Biochemist: The target is a bacterial Rieske Fe-S protein: MGRRTALGTLLRGTCALAAACAGCGGTEPPPAPPSGEENPCGVTPGRPEEGWVEVPLSGHPTLLEPGGFSAVRLPEALLDVWVIHTAPGCYTAVWSICTHGACGVAYLPHEKLLECPCHGSRFGEDGQVLQGPATRPLAVFRAARVGGSLWIHRPR

The starting design is a 94-residue minibinder: QEKKELEELNKYTDEGIDELLEEAIKKGKISEEEAKDVDVLIDVIEKYGLESKVKKLIKKIRKKAKKLKKKGYDLSDIYNKLMYLSQLHIFQNQ

The two are predicted to dock like this:
């Protein structure tokens, strides 16, 4: 728990048991992650050599607000996804090619599903099949925003 | 001269995909028509341990494609074929 009297000296030599607002250089450990239980997405980007791909949001301004979505196609990274801003600060990246055939799926934002126009397969935002003829889910990739960029994990 | 290098990469890619499909068809005892179904292909690739062949083929094509990209070639067809191959690989990593 916090505490606290404010520190008034360079060296905090108090024997006090109370928590303090600020300490000297050897400060309290970094705080727990910000407020709330956990970020529902729970995603922290790794390093590029681990398959994390940077996508500048300047090219995808619709992703700045919850409910926004954008097609992200990065051929050199072998990434072809619908990115959806599903809740404040949470993103999902869903493979955009139907598992039944080579058709691109469309995202239907009002219905929150993806639909293949070729044979009518439907998938949820979690990639799960909602309606055949497809039987395998779409791949879903972890995605997290850091600053002005979205990072998508494309495992090798 | 320029077109020839791209044609060679397309041929290399097509032959690699064909060899993968022929092996999947043989091992899975499926028809050529069934092999067009990505779900069926992924099942066979997974069941008969062909994942490493998909990965190796992707790597070889990407390495060759990187050289041609530096020269300014239009690699759209190659990238589409790589997306197809990566789809076979992605679902194995789920």

Where do they meet?

Structural biologist: Binder helix 3 faces target Arg136, while helices 4 and 5 and the following loop cover target Pro75, Glu76, Leu78 and Trp95. All structures here are models, and every binding verdict is computed from them, not measured. Each step is compared with the best design so far, the reference.

Biochemist: What do the swaps R62L and I90L do?

Structural biologist: Arg62, in helix 4, touches target Leu78 and hydrogen-bonds to the Glu76 backbone; the loop's Ile90 rests against target Trp95, Phe141 and Arg154. Predicted binding is unchanged, so the start remains the reference. Leu62 only grazes the target and Leu90 keeps just Arg154. A new contact between binder Ile58 and target Leu78 may compensate.

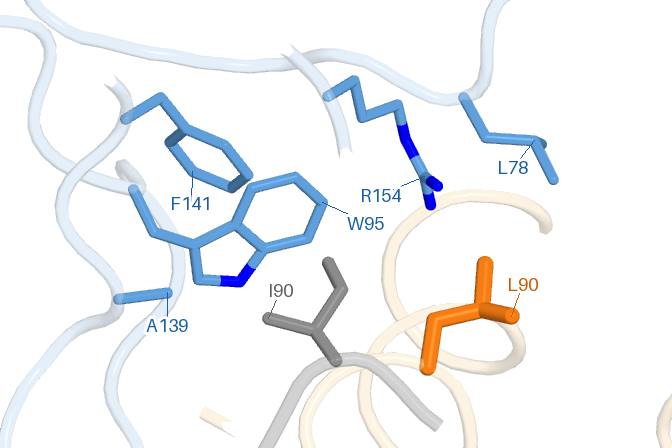
I90L near target Trp95, Phe141 and Arg154, with the old side chain gray, the new one orange and the target's residues blue. Here and below, any dashes link polar atoms that lie close in one sampled model; the text follows the consensus of the predictions, so the two can differ.

Biochemist: And D39Y, R62N and Q94V?

Structural biologist: Asp39, in helix 3, hydrogen-bonds to target Thr135 and forms a salt bridge with Arg136; terminal Gln94 brushes target Ala139. The variant underperforms in silico. Tyr39 leans on Arg136 without those polar bonds, and Asn62 and Val94 contribute little, so lost pairing is a plausible cause.

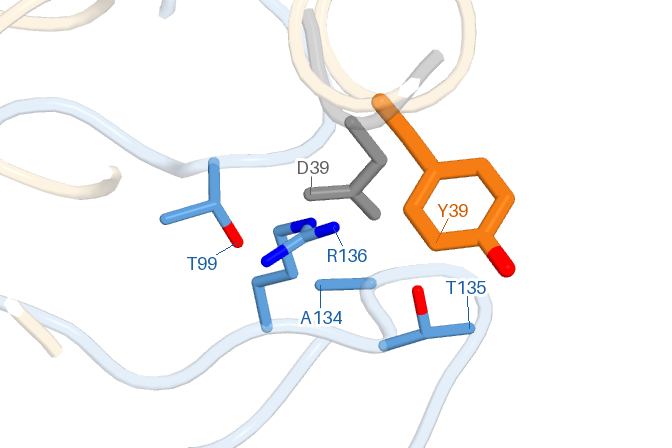
D39Y beside target Thr135 and Arg136.

Biochemist: What about D39E, I90Y and F91L?

Structural biologist: Besides Asp39 and Ile90, this replaces Phe91, which touches target Thr99. Expected affinity stays level. The longer Glu39 contacts target Thr99, His100 and Ala134 through Arg136, Leu91 meets target Trp95, and Tyr90 disengages. Gains and losses may cancel, and the reference stands.

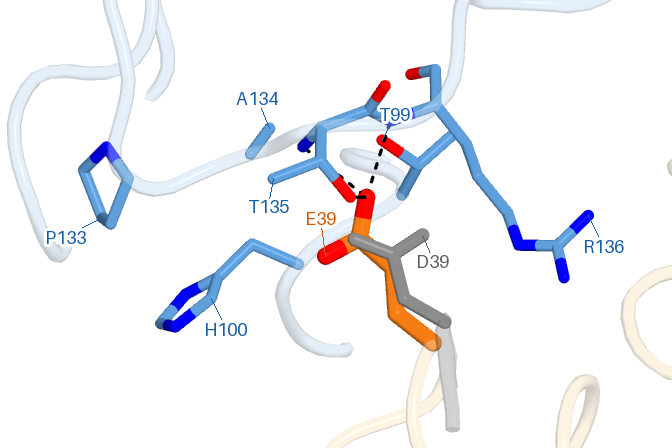
D39E with target Thr99, His100, Thr135 and Arg136.

Biochemist: How do K69L, Y79L and I90L fare?

Structural biologist: Lys69, in helix 4, pairs with target Glu76, while Tyr79, in helix 5, hydrogen-bonds to it and lies against target Pro75. Predicted binding is far weaker. No reliable placement emerges, but leucines cannot supply the polar partners that glutamate probably needs.

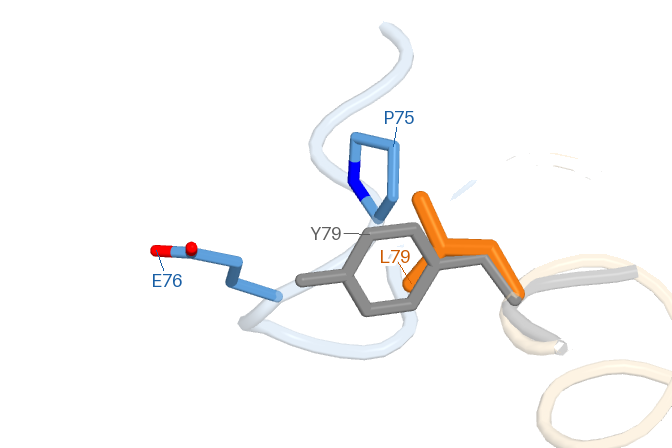
Y79L laid onto the earlier pose, near target Pro75 and Glu76.

Biochemist: What follows from I42D, Y79H and Q87Y?

Structural biologist: Ile42, in helix 3, touches target Arg136. Gln87, in helix 5, contacts target Trp95 and Ile97 and hydrogen-bonds to the Cys98 backbone. These swaps are expected to reduce affinity. The binder shifts, Asp42 loses contact, His79 keeps only target Pro75, and Tyr87 only Trp95. The missing hydrogen bonds probably matter.

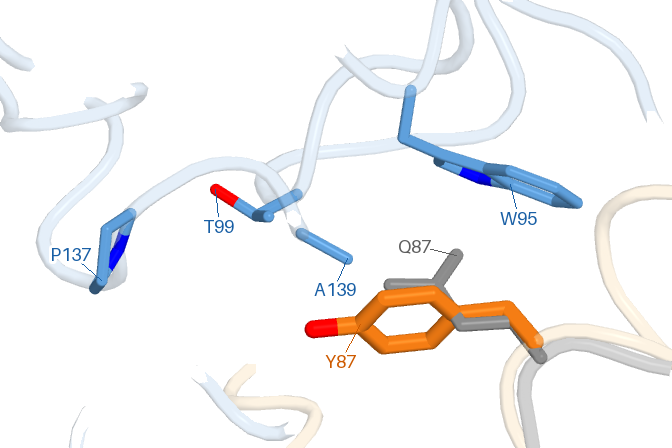
Q87Y near target Trp95 and Thr99.

Biochemist: And I42Q, R62L and S86A?

Structural biologist: Ser86, in helix 5, shares target Leu78 with Arg62 and hydrogen-bonds to target Arg154. This variant roughly ties the reference in silico and is not kept. Gln42 hydrogen-bonds to target Arg136, and binder Ile58, Leu62 and Ala86 gather around Leu78, perhaps offsetting the lost serine bond.

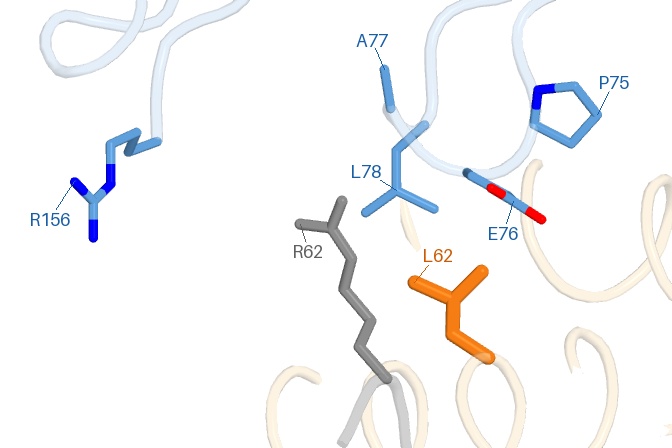
R62L near target Glu76, Leu78 and Arg156.

Biochemist: What of I42Y, R62N and Q94V?

Structural biologist: The old residues touch target Arg136, Glu76 and, lightly, Ala139, respectively. The set is predicted to weaken binding. Tyr42 still meets Arg136, but Asn62 seems too short to engage, and binder Tyr79 loses its hydrogen bond to Glu76.

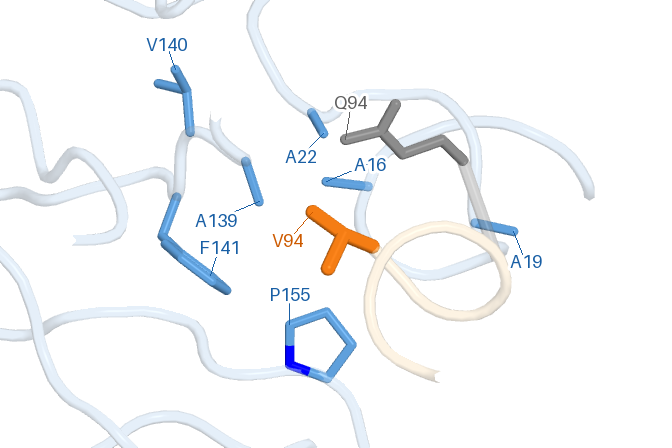
Q94V near target Ala139, Val140 and Pro155.

Biochemist: What happens with D39L, K55Y and N80Q?

Structural biologist: Asp39 holds target Thr135 and Arg136, Lys55 in helix 4 has no steady partner, and Asn80 in helix 5 hydrogen-bonds to target Arg73. Predicted binding is weaker. In a shifted pose, Leu39 meets target His100 and Tyr55 meets target Arg156, apparently poor compensation for the polar bonds lost at binder positions 39 and 80.

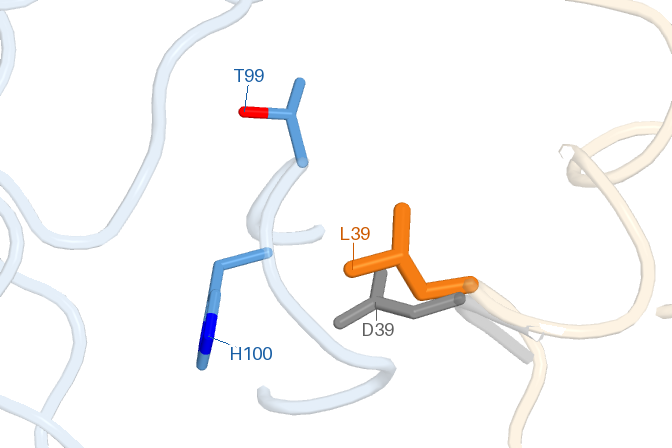
D39L beside target Thr99 and His100.

Biochemist: And I42Q, M83W and F91Q?

Structural biologist: Met83, in helix 5, sits centrally against target Pro75, Leu78, Leu79 and Asp80, while Ile42 and Phe91 touch target Arg136 and Thr99. This step is predicted to diminish binding sharply, and the binder's position becomes uncertain. Tryptophan may be too bulky there, though its effect is not isolated.

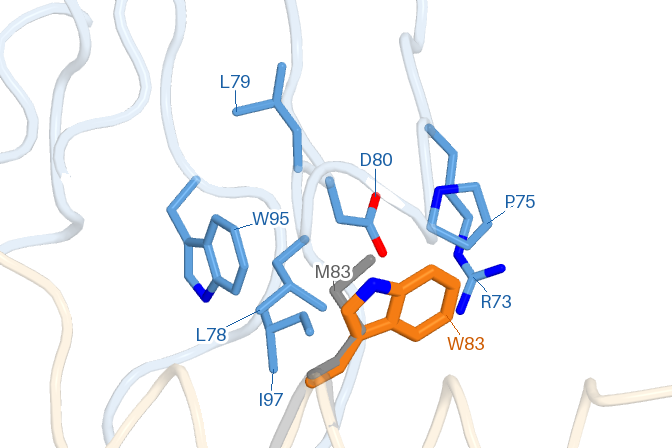
M83W laid onto the earlier pose, near target Pro75, Leu78 and Asp80.

Biochemist: What does D39M do alone?

Structural biologist: It removes the carboxylate that engages target Thr135 and Arg136, and it underperforms in silico. Met39 touches both but forms no hydrogen bond or salt bridge, suggesting that packing alone cannot replace the acid.

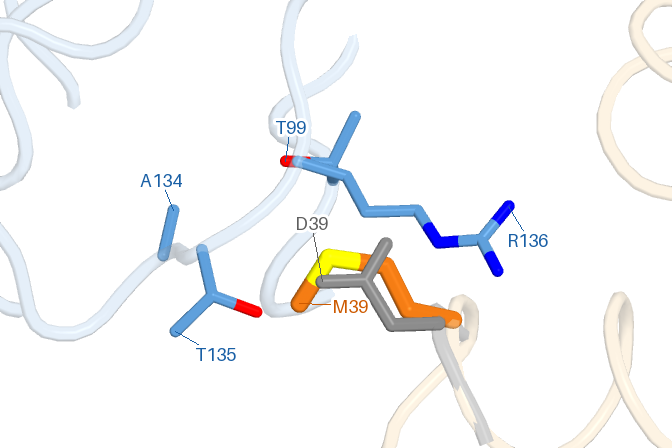
D39M beside target Thr135 and Arg136.

Biochemist: How about E46D, S86I and Q94Y?

Structural biologist: Glu46, in helix 3, skims target Arg136, Ser86 contacts target Leu78 and Arg154, and Gln94 grazes target Val140. Together the swaps are expected to reduce affinity. Without a dependable pose, contacts cannot explain why.

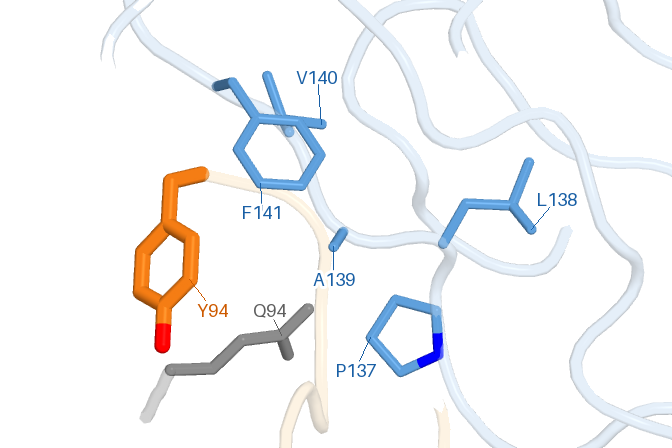
Q94Y laid onto the earlier pose, near target Ala139 and Val140.

Biochemist: And I42Q, R62L and I90L?

Structural biologist: Ile42 touches target Arg136, Arg62 lies near the like-charged target Arg156, and Ile90 meets target Trp95, Phe141 and Arg154. Predicted binding is far stronger, and this becomes the reference. Gln42 stays on Arg136, binder Leu62 and Ile58 cover target Leu78, and Leu90 adds target Ala139. Better hydrophobic packing and less repulsion may explain it. The swaps seem interdependent, since the two leucines made no difference without Gln42, nor did Gln42 and Leu62 alongside Ala86.

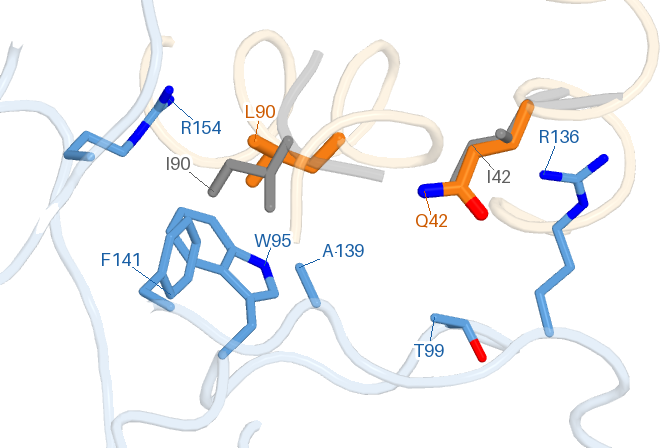
I90L and I42Q with target Trp95, Arg136, Ala139 and Phe141.

Biochemist: What do Y48F and L90I do?

Structural biologist: Tyr48, in helix 3, has no steady target contact, whereas Leu90 spans target Trp95, Ala139, Phe141 and Arg154. The pair underperforms the new reference in silico. Ile90 keeps only Phe141 and Arg154, and Phe48 stays unengaged, so leucine's shape probably fits this background better.

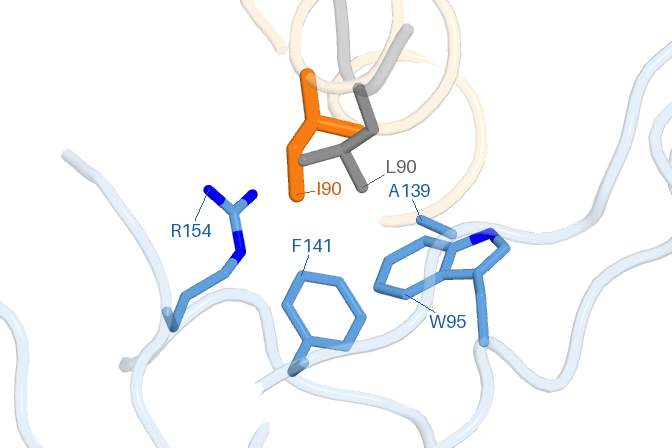
L90I near target Trp95, Ala139, Phe141 and Arg154.

Biochemist: And L21K, S86A and L90I?

Structural biologist: Leu21, in helix 1, is off the interface; Ser86 and Leu90 both contact target Arg154. This is predicted to weaken binding. The pose shifts, and Ala86 meets target Leu78, but Ile90 again misses target Ala139, which may contribute.

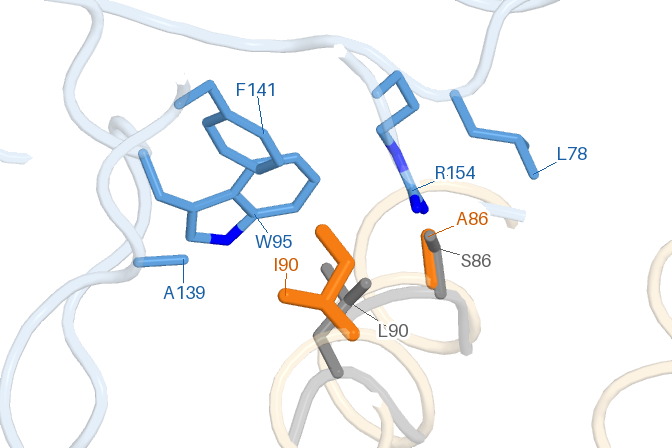
L90I and S86A with target Leu78, Trp95 and Arg154.

Biochemist: What does M83I do alone?

Structural biologist: Met83 now touches target Pro75, Leu78 and Asp80. The swap is expected to enhance affinity and joins the reference. Ile83 keeps those partners and adds target Trp95, so a compact, branched side chain appears to fill this largely hydrophobic spot better.

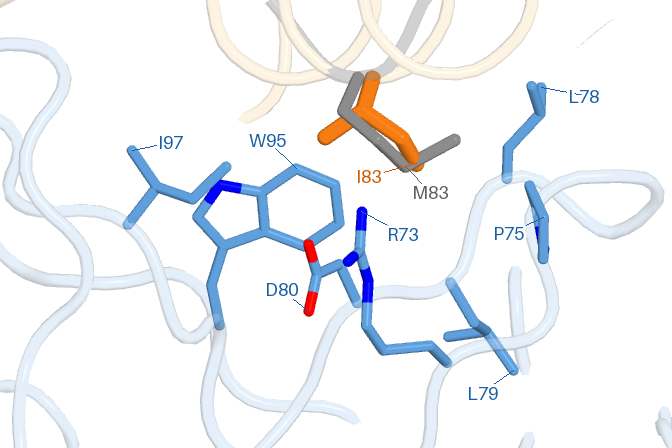
M83I among target Pro75, Leu78, Asp80 and Trp95.

Biochemist: How do S86A and H89L fare?

Structural biologist: Ser86 now touches target Trp95 and hydrogen-bonds to target Arg154, which His89 in helix 5 just grazes. The pair is predicted to boost binding, and both carry forward. Ala86 rests on target Leu78, Leu89 has no steady partner, and binder Val38 gains a backbone hydrogen bond with target His100. Both new residues favor helices, which might help, but neither can be credited alone.

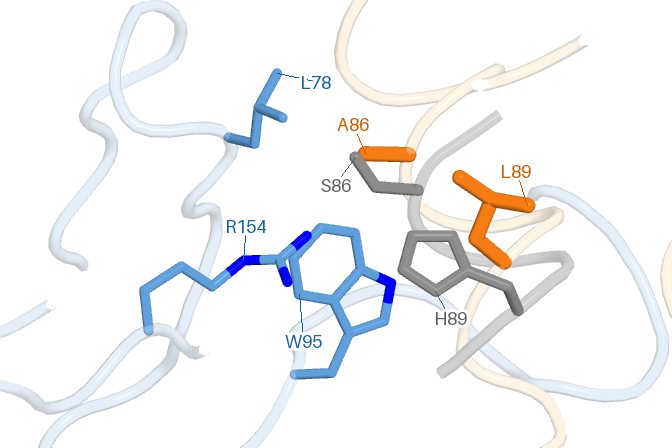
S86A and H89L near target Leu78, Trp95 and Arg154.

Biochemist: What about Q87R and L90F?

Structural biologist: Gln87 hydrogen-bonds to the backbone of target Ile97 and Cys98, and Leu90 lies against target Trp95, Ala139 and Phe141. Predicted binding is much weaker. Arg87 bonds to target Cys98 and Gly101, and Phe90 adds target Arg154, yet binder Val38 loses its backbone bond. Extra bulk may disturb the seating, though the contacts hardly explain so large a drop.

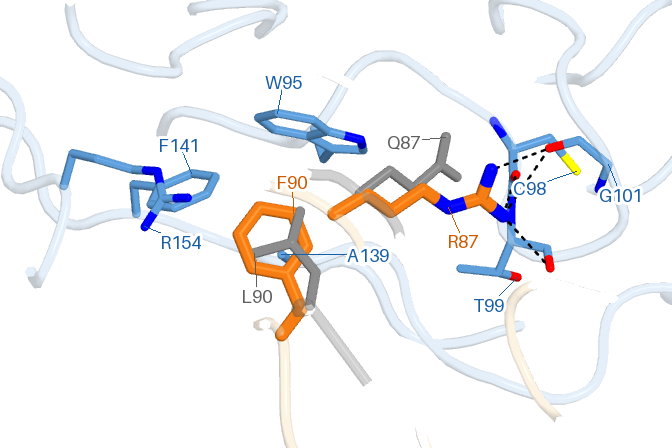
Q87R and L90F with target Trp95, Cys98, Gly101 and Phe141.

Biochemist: And I83V with Q87W?

Structural biologist: Ile83 bridges target Leu78 and Trp95, beside Gln87 and its backbone bonds. The variant underperforms badly in silico. Val83 loses Leu78, while Trp87 spreads as far as target Ala102 without hydrogen bonding. Binder Val38 and Glu46 also lose polar links. Broader contact apparently cannot replace specific bonds.

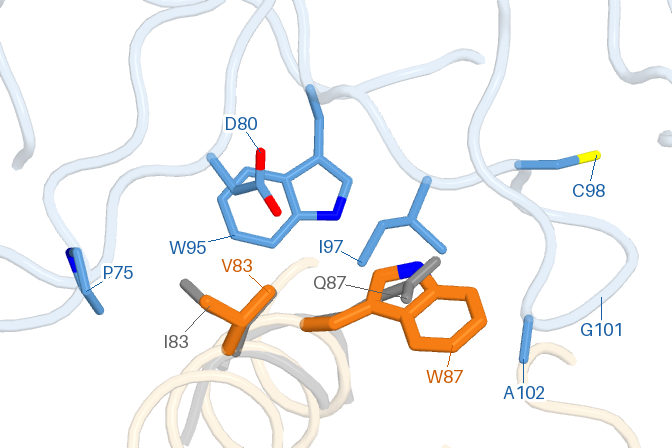
Q87W and I83V with target Pro75, Trp95, Ile97 and Cys98.

Biochemist: Which design is best overall?

Structural biologist: The one carrying I42Q, R62L, M83I, S86A, H89L and I90L, whose predicted binding is far stronger than the start's, with a confidently modelled interface: QEKKELEELNKYTDEGIDELLEEAIKKGKISEEEAKDVDVLQDVIEKYGLESKVKKLIKKILKKAKKLKKKGYDLSDIYNKLIYLAQLLLFQNQ

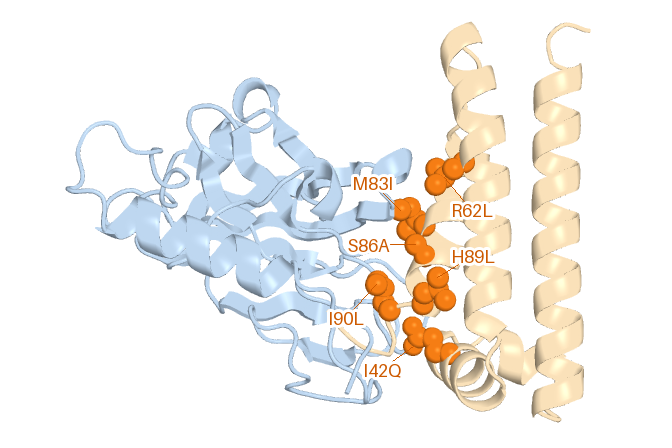
The final complex, with the target pale blue, the binder pale orange and side chains that differ from the start as orange spheres.

Biochemist: So what does this target want from a binder?

Structural biologist: The predictions favor modestly sized aliphatic side chains on its hydrophobic surface: binder Ile58, Ile83 and Ala86 around target Leu78, Leu62 nearby, and Leu90 against target Trp95, Ala139 and Phe141.

Around that core they favor matched polar partners. Binder Gln87 bonds to the target backbone at Ile97 and Cys98, Lys69 and Tyr79 hold target Glu76, and Asn80 meets target Arg73. On helix 3, Asp43 and Glu46 pair with target Arg136, while Val38 and Asp39 meet target His100. Gln42 helps in combination with Leu62 and Leu90.

They disfavor losing the acid at binder position 39. With less certainty, because those swaps came in groups, they also disfavor leucines at 69 and 79, asparagine at 62, tryptophan at 83, and aromatics or arginine at 87.